The binder covers a target surface made of a loop running from about residue 12 to 18, a helical face spanning roughly residues 70 to 89, and the loop just beyond it. The target is a Retrotransposon Copia-like N-terminal domain-containing protein from Centaurea solstitialis.

Target sequence: MADQNPPTINQKLYGITNIKAYVPLTLDLNELNYDAWRELFKTHCTGFGVAGHLDGSLNPTDNNDTEWHKLDSLVKMWIYGTITQSLLTMILKKGATAQSVWKSLE

The starting binder is a 67-residue minibinder with two helices: NDDGGLSEAERAARLKFFREDIKEAADFYRLIKKYEESGKISKEEAEDNFDDVYFFLELVTEFFRNQ

Predicted complex (target, then binder):
């Protein structure tokens, strides 16, 4: 049985799209912080209801699912804003979806 | 005024975080432009990433207005 819990959005507190409030660190391979960044990032995406964009379990309903694509872009922008520039230059050519970007950072 | 129960401090925090989101999107746009101009990414790759910026801005603005 897939996770049936509705996504939880804490919109009343801080305008929940500000990822730095929830992931207050930058992924940097020189600081060996991938495990911490990964868990904070996943937790934020789960709370926002978009963790399926990371593992591929949420997919567009059809080719014109604009809302899915907007949410996928949101997750991609969150990744880009929480990693170092050196990592960013590696993944910008690969990032068709948030899932593909996520996998490339593993 | 019935604004969904937000205090003045909560509204100020929401505006602060919204402004931070806008600044981060603008910083990313400038970075992508820099990479395109230096040849690190193609024009087509830059345009794909600019689309992500525009969708991000649309969503964060929508969320801010709806709260």
């Amino acid at each position: 049985m897939a996770d049936q819990n509705p996504p939880t959005i804490n919109q009343k507190l801080y305008g929940i799209t500000n990822i730095k409030a929830y992931v207050p660190l930058t992924l940097d391979l020189n600081e060996l912080n991938y495990d911490a960044w990964r868990e904070l990032f996943k937790t934020h995406c789960t709370g926002f209801g978009v963790a399926g964009h990371l593992d591929g379990s949420l997919n567009p309903t059809d080719n014109n699912d604009t809302e899915w694509h907007k949410l996928d872009s949101l997750v991609k922008m969150w990744i880009y804003g929480t990693i170092t520039q050196s990592l960013l230059t590696m993944i910008l050519k690969k990032g068709a979806t948030a899932q593909s970007v996520w996998k490339s950072l593993e | 005024n019935d604004d969904g129960g937000l205090s003045e401090a909560e509204r100020a925090a929401r505006l602060k975080f919204f402004r931070e989101d806008i600044k981060e999107a603008a910083d990313f746009y400038r970075l992508i432009k820099k990479y395109e101009e230096s040849g690190k990414i193609s024009k087509e790759e830059a345009e794909d990433n600019f689309d992500d910026v525009y969708f991000f801005l649309e969503l964060v603005t929508e969320f801010f207005r709806n709260q």

All structures and binding effects here are computed, not measured. Each variant edits the binder and is compared with the template, the best design so far.

What do F28Y in helix 1 and F63P in helix 2 do together?

Result: Predicted affinity is far lower. In the template, F28 rests against target M77, Y80 and L88, and F63 against target T17 and F48. The variant cannot be placed reliably. A hydroxyl in a greasy patch and a proline in a helix are both plausible causes.

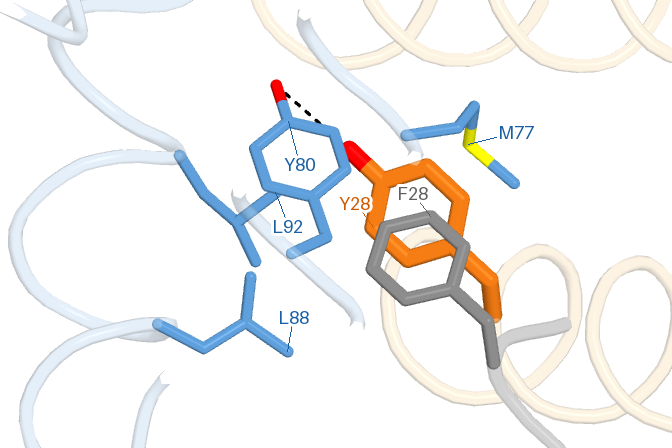
F28Y near target M77, Y80 and L88, with the old side chain gray, the new one orange and the target's residues blue. In every panel, a dashed line is a polar contact in that particular model; only those that persist from model to model count as bonds in the text.

How does F28D+L59Y, with an edit in each helix, fare?

Result: It is expected to hurt badly, and its binding position is uncertain. Aspartate puts a charge where F28 meets a largely nonpolar surface. Tyrosine may also be too bulky where L59 meets target K70, L71 and L74.

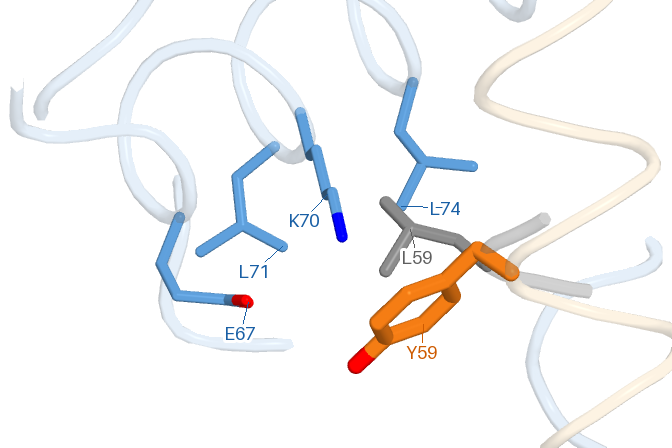
L59Y, overlaid on the template's pose, with target K70, L71 and L74.

What follows from R14Q in helix 1 plus F56Y in helix 2?

Result: The pair is predicted to be harmless, with no clear gain. Q14 gives up the arginine's contact with target Y14, while Y56 lies against target L74 and M77 as the phenylalanine does. This site seems to have room for a hydroxyl. The template is unchanged.

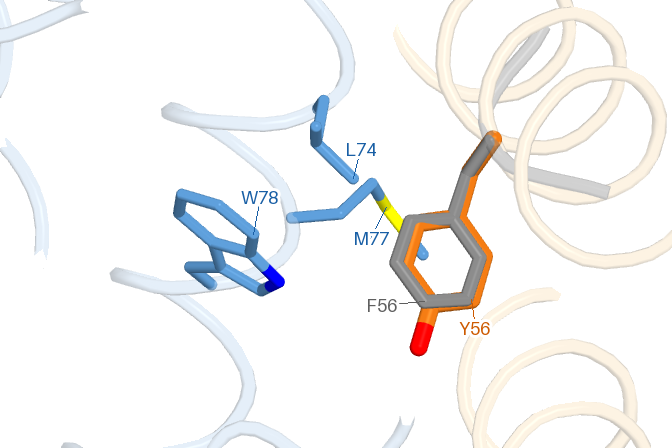
F56Y with target L74, M77 and W78.

What is the effect of F55S+L59I, a turn apart in helix 2?

Result: The variant comes out ahead in the prediction. The small S55 keeps the contact with target K70 but lets go of S73, and I59 retains all of the leucine's partners, target K70, L71 and L74. In helix 1, F17 trades target Y14 for I16, and D21 gains a hydrogen bond to target N18. Less bulk may let the helices settle better, though neither edit is tested alone. Both enter the template.

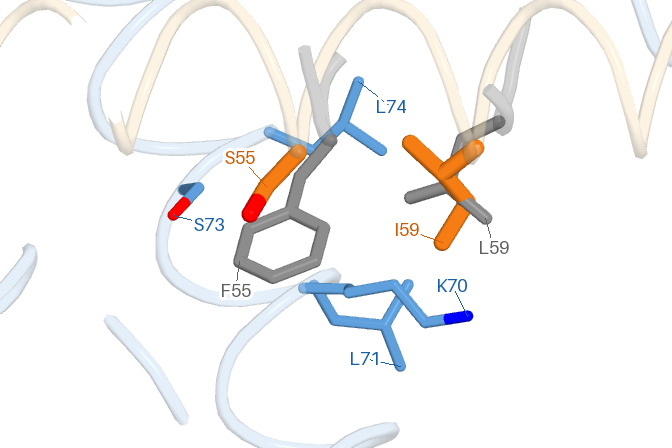
F55S and L59I with target K70, L71, S73 and L74.

What happens with E10Y+F17T, both in helix 1?

Result: Predicted affinity is lower. E10 leans on target K12, whereas tyrosine only grazes that stretch. Threonine at 17 keeps target I16 and N18 but exchanges target A21 for target T17, which binder V60 no longer touches. The shorter, more polar side chain may cover this loop less well.

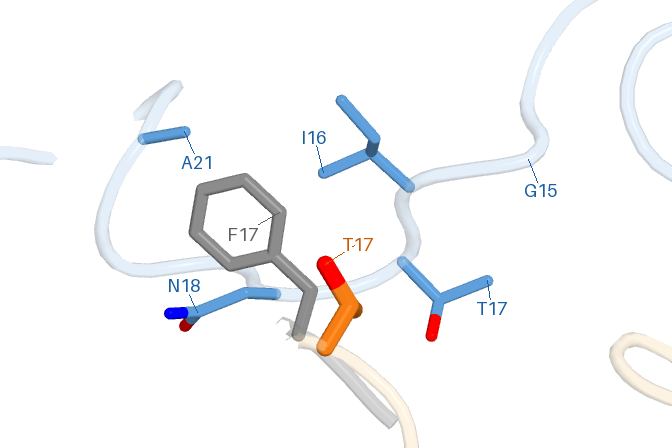
F17T with target I16, T17, N18 and A21.

How do the adjacent helix 1 edits A13G+R14H compare with the template?

Result: They are predicted to destabilize the complex severely. A13 and R14 only brush target L13 and I16, and their replacements make no lasting contact. Nearby, binder F17 loses its hold on target I16, N18 and A21. Glycine may loosen the helix that positions it.

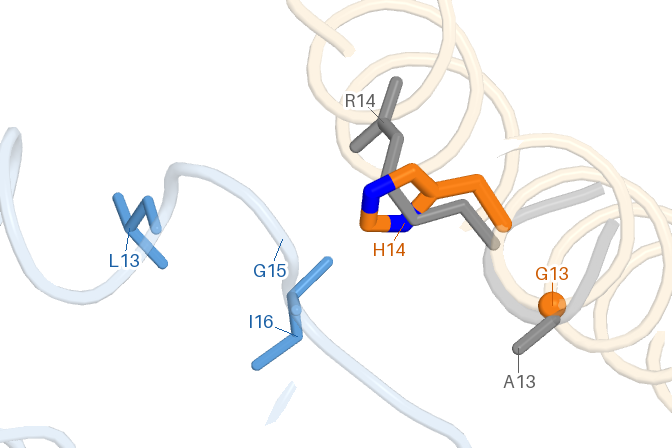
A13G and R14H with target L13, G15 and I16.

Where does F17L+E24F, in helix 1, leave the design?

Result: Predicted affinity is higher. L17 gives up target I16 and A21 but stays against target N18, adding a backbone hydrogen bond to it. Position 24 exchanges its hydrogen bond to target N18 for ring packing on target M77, Y80 and G81, while binder E20 picks up a bond to N18. The pair plausibly extends the nonpolar interface while keeping N18 satisfied. Both edits join the template.

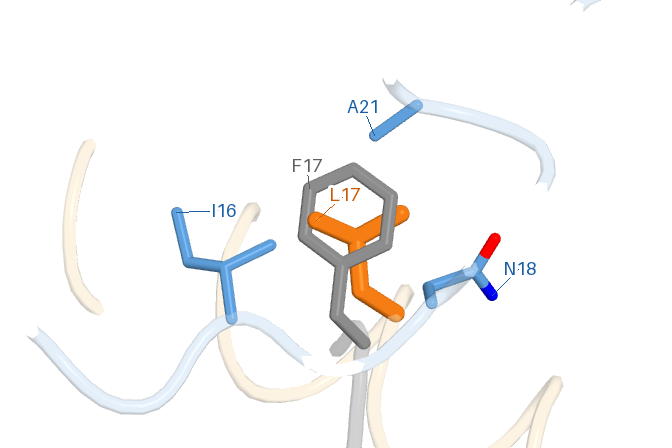
F17L with target I16, N18 and A21.

What comes of E58G+F63Y in helix 2?

Result: This variant comes out behind in the prediction. Glycine removes the salt bridge from E58 to target K70. Y63 keeps target K12 but leaves T17 and F48 for L13 and Y14. The binder shifts, and its L17 and E20 lose their bonds to target N18. Either edit could be responsible.

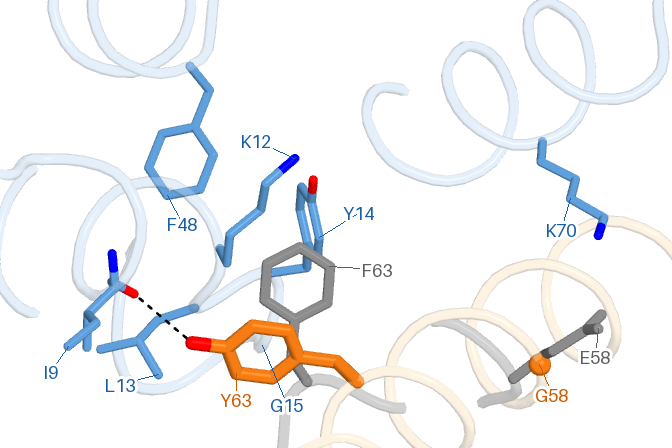
E58G and F63Y with target K12, L13, Y14, F48 and K70.

What does the helix 2 pair E45D+F63R do?

Result: It is predicted to be very harmful. The shorter D45 loses target K94 and only skims L92 and K93. R63 abandons target K12, T17 and F48 for Y14, and the binder again shifts, breaking bonds to target N18. A charged side chain probably suits the site beside target F48 poorly.

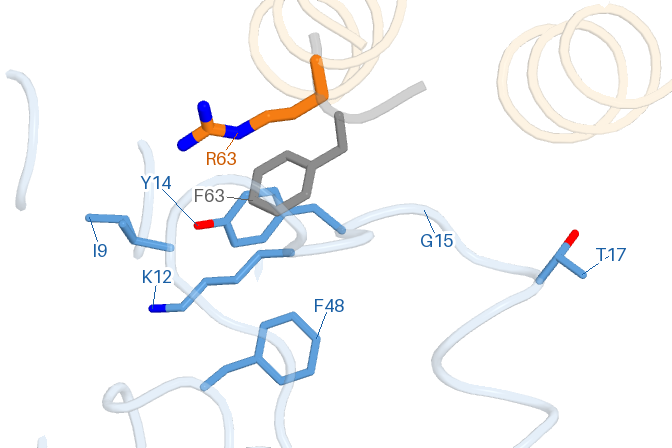
F63R with target K12, Y14, T17 and F48.

How does the prediction respond to L17K+D21F in helix 1?

Result: The variant falls far behind, with no dependable binding position. In the template, D21 hydrogen-bonds to target T17 and N18, which a phenyl ring cannot do. Lysine also brings a charge to where L17 meets target N18.

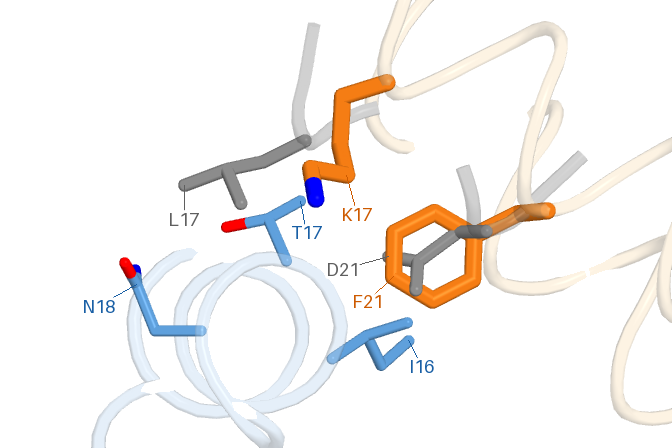
L17K and D21F with target I16, T17 and N18.

What happens when L17F+I59L restores two starting residues?

Result: Predicted affinity is much lower. F17 has no lasting contact where leucine holds target N18, and L59 keeps target K70 and L74 but misses L71. Binder D21 also loses target N18, and F63 loses target T17. Both residues are workable in the starting design, so their fit appears to depend on their neighbors.

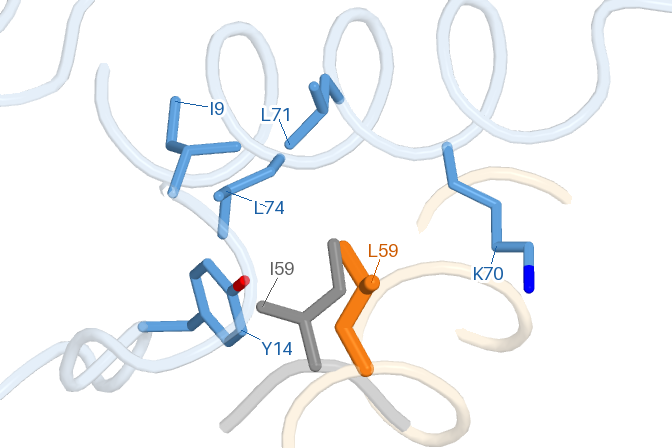
I59L with target K70, L71 and L74.

What is the outcome of L15R+D21L in helix 1?

Result: These edits are expected to hurt greatly, and the model finds no convincing arrangement. L15 has no regular target partner, while leucine at 21 cannot reproduce the aspartate's hydrogen bonds to target T17 and N18. Their loss is a likely cause, though R15 could disturb the binder itself.

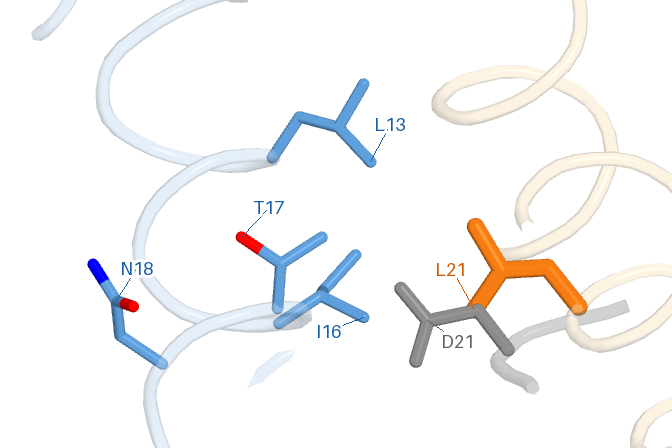
D21L with target I16, T17 and N18.

How does L17A+D21E, in the same helix, fare?

Result: It is predicted to destabilize the complex strongly. A17 and E21 both touch target T17, but the hydrogen bonds from these positions vanish. Binder V60 and F63 lose target T17, and F63 also loses target F48. Keeping the charge at 21 is not enough here, perhaps because glutamate is too long or alanine too small.

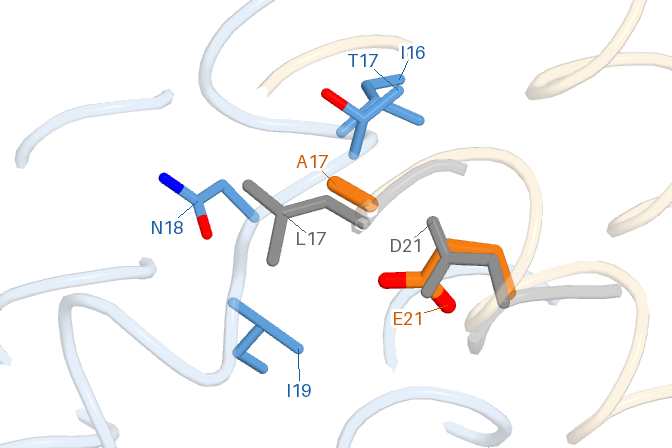
L17A and D21E with target I16, T17 and N18.

What do F24L in helix 1 and D48Q in helix 2 bring?

Result: The pair is predicted to be harmful. L24 reaches only target G81, losing M77 and Y80, and Q48 drops the aspartate's hydrogen bond to the backbone of target G95. New contacts from binder F28 to target L92 and from Y35 to target T89 apparently fail to compensate.

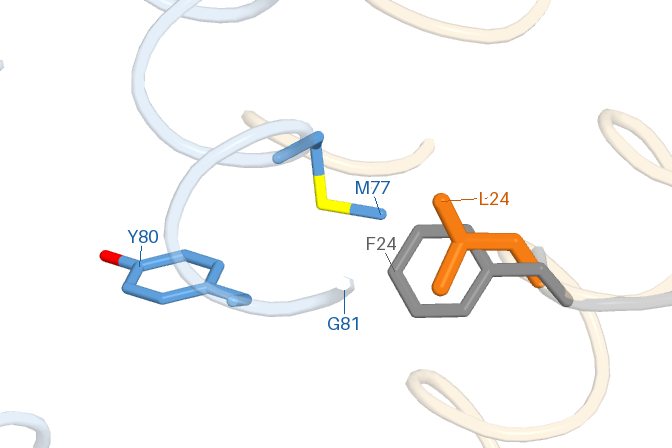
F24L with target M77, Y80 and G81.

What is the effect of moving a negative charge along helix 2 with D52N+S55D?

Result: The change is expected to hurt. N52 keeps target S73 and M77, but the salt bridge to target K76 becomes a hydrogen bond. D55 stays against target K70 and adds a hydrogen bond to S73. The binder shifts, and L17 and E20 lose target N18. Those losses and the missing charge pair may outweigh the local gains.

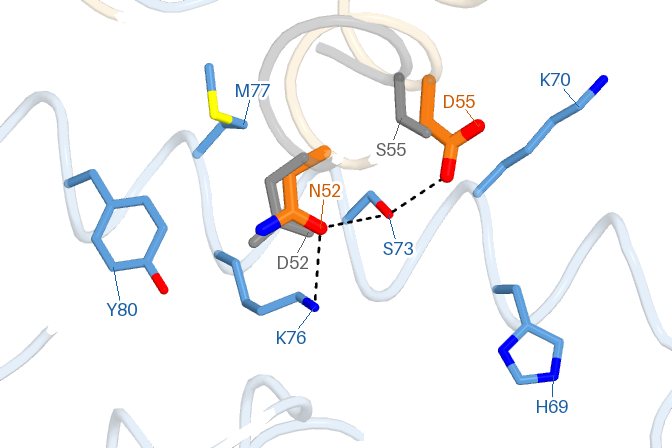
D52N and S55D with target K70, S73, K76 and M77.

How does D48F+T61V in helix 2 turn out?

Result: It comes out far behind in the prediction. Phenylalanine forfeits the bond from D48 to the backbone of target G95 and finds no steady partner. Position 61 has no steady target contact with either residue. Binder L17 and E20 again lose target N18, a distant effect that the local contacts do not explain.

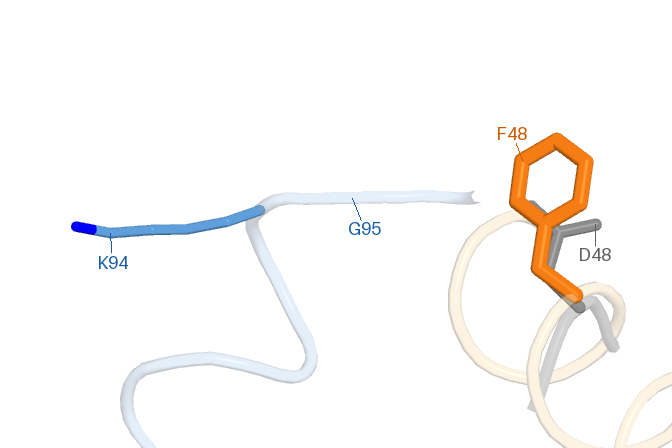
D48F with target K94 and G95.

The best design overall carries F17L+E24F+F55S+L59I. It comes out far ahead of the start in the prediction, with a confidently modelled interface.

Final sequence: NDDGGLSEAERAARLKLFREDIKFAADFYRLIKKYEESGKISKEEAEDNFDDVYSFLEIVTEFFRNQ

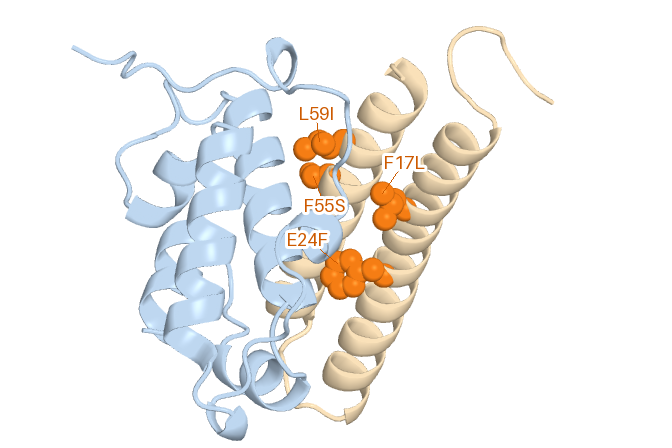
The final complex, with the target pale blue, the binder pale orange and side chains that differ from the start as orange spheres.

The predictions favor a nonpolar center ringed by well-placed polar contacts, although paired edits make each single preference an inference. Phenylalanines at binder 24 and 28 cover target M77 and Y80, and I32 and Y35 extend the contact to target L92. Binder 56 appears to accept phenylalanine or tyrosine against target L74 and M77. Isoleucine at 59, with a small serine at 55, suits the surface around target K70, and phenylalanine at 63 reaches target T17 and F48.

At the target's early loop, the favored set is leucine at binder 17, glutamate at 20 and aspartate at 21, all hydrogen-bonding to target N18. Acidic residues at binder 44, 52 and 58 pair with target K94, K76 and K70, and D48 binds the backbone of target G95.

The predictions argue against replacing D21 or D48, putting polar groups or proline at 28 or 63, shrinking F24, and placing glycine in the helices. They also disfavor giving up the salt bridges to target K70 and K76, or gaining local contacts at the expense of the bonds to target N18.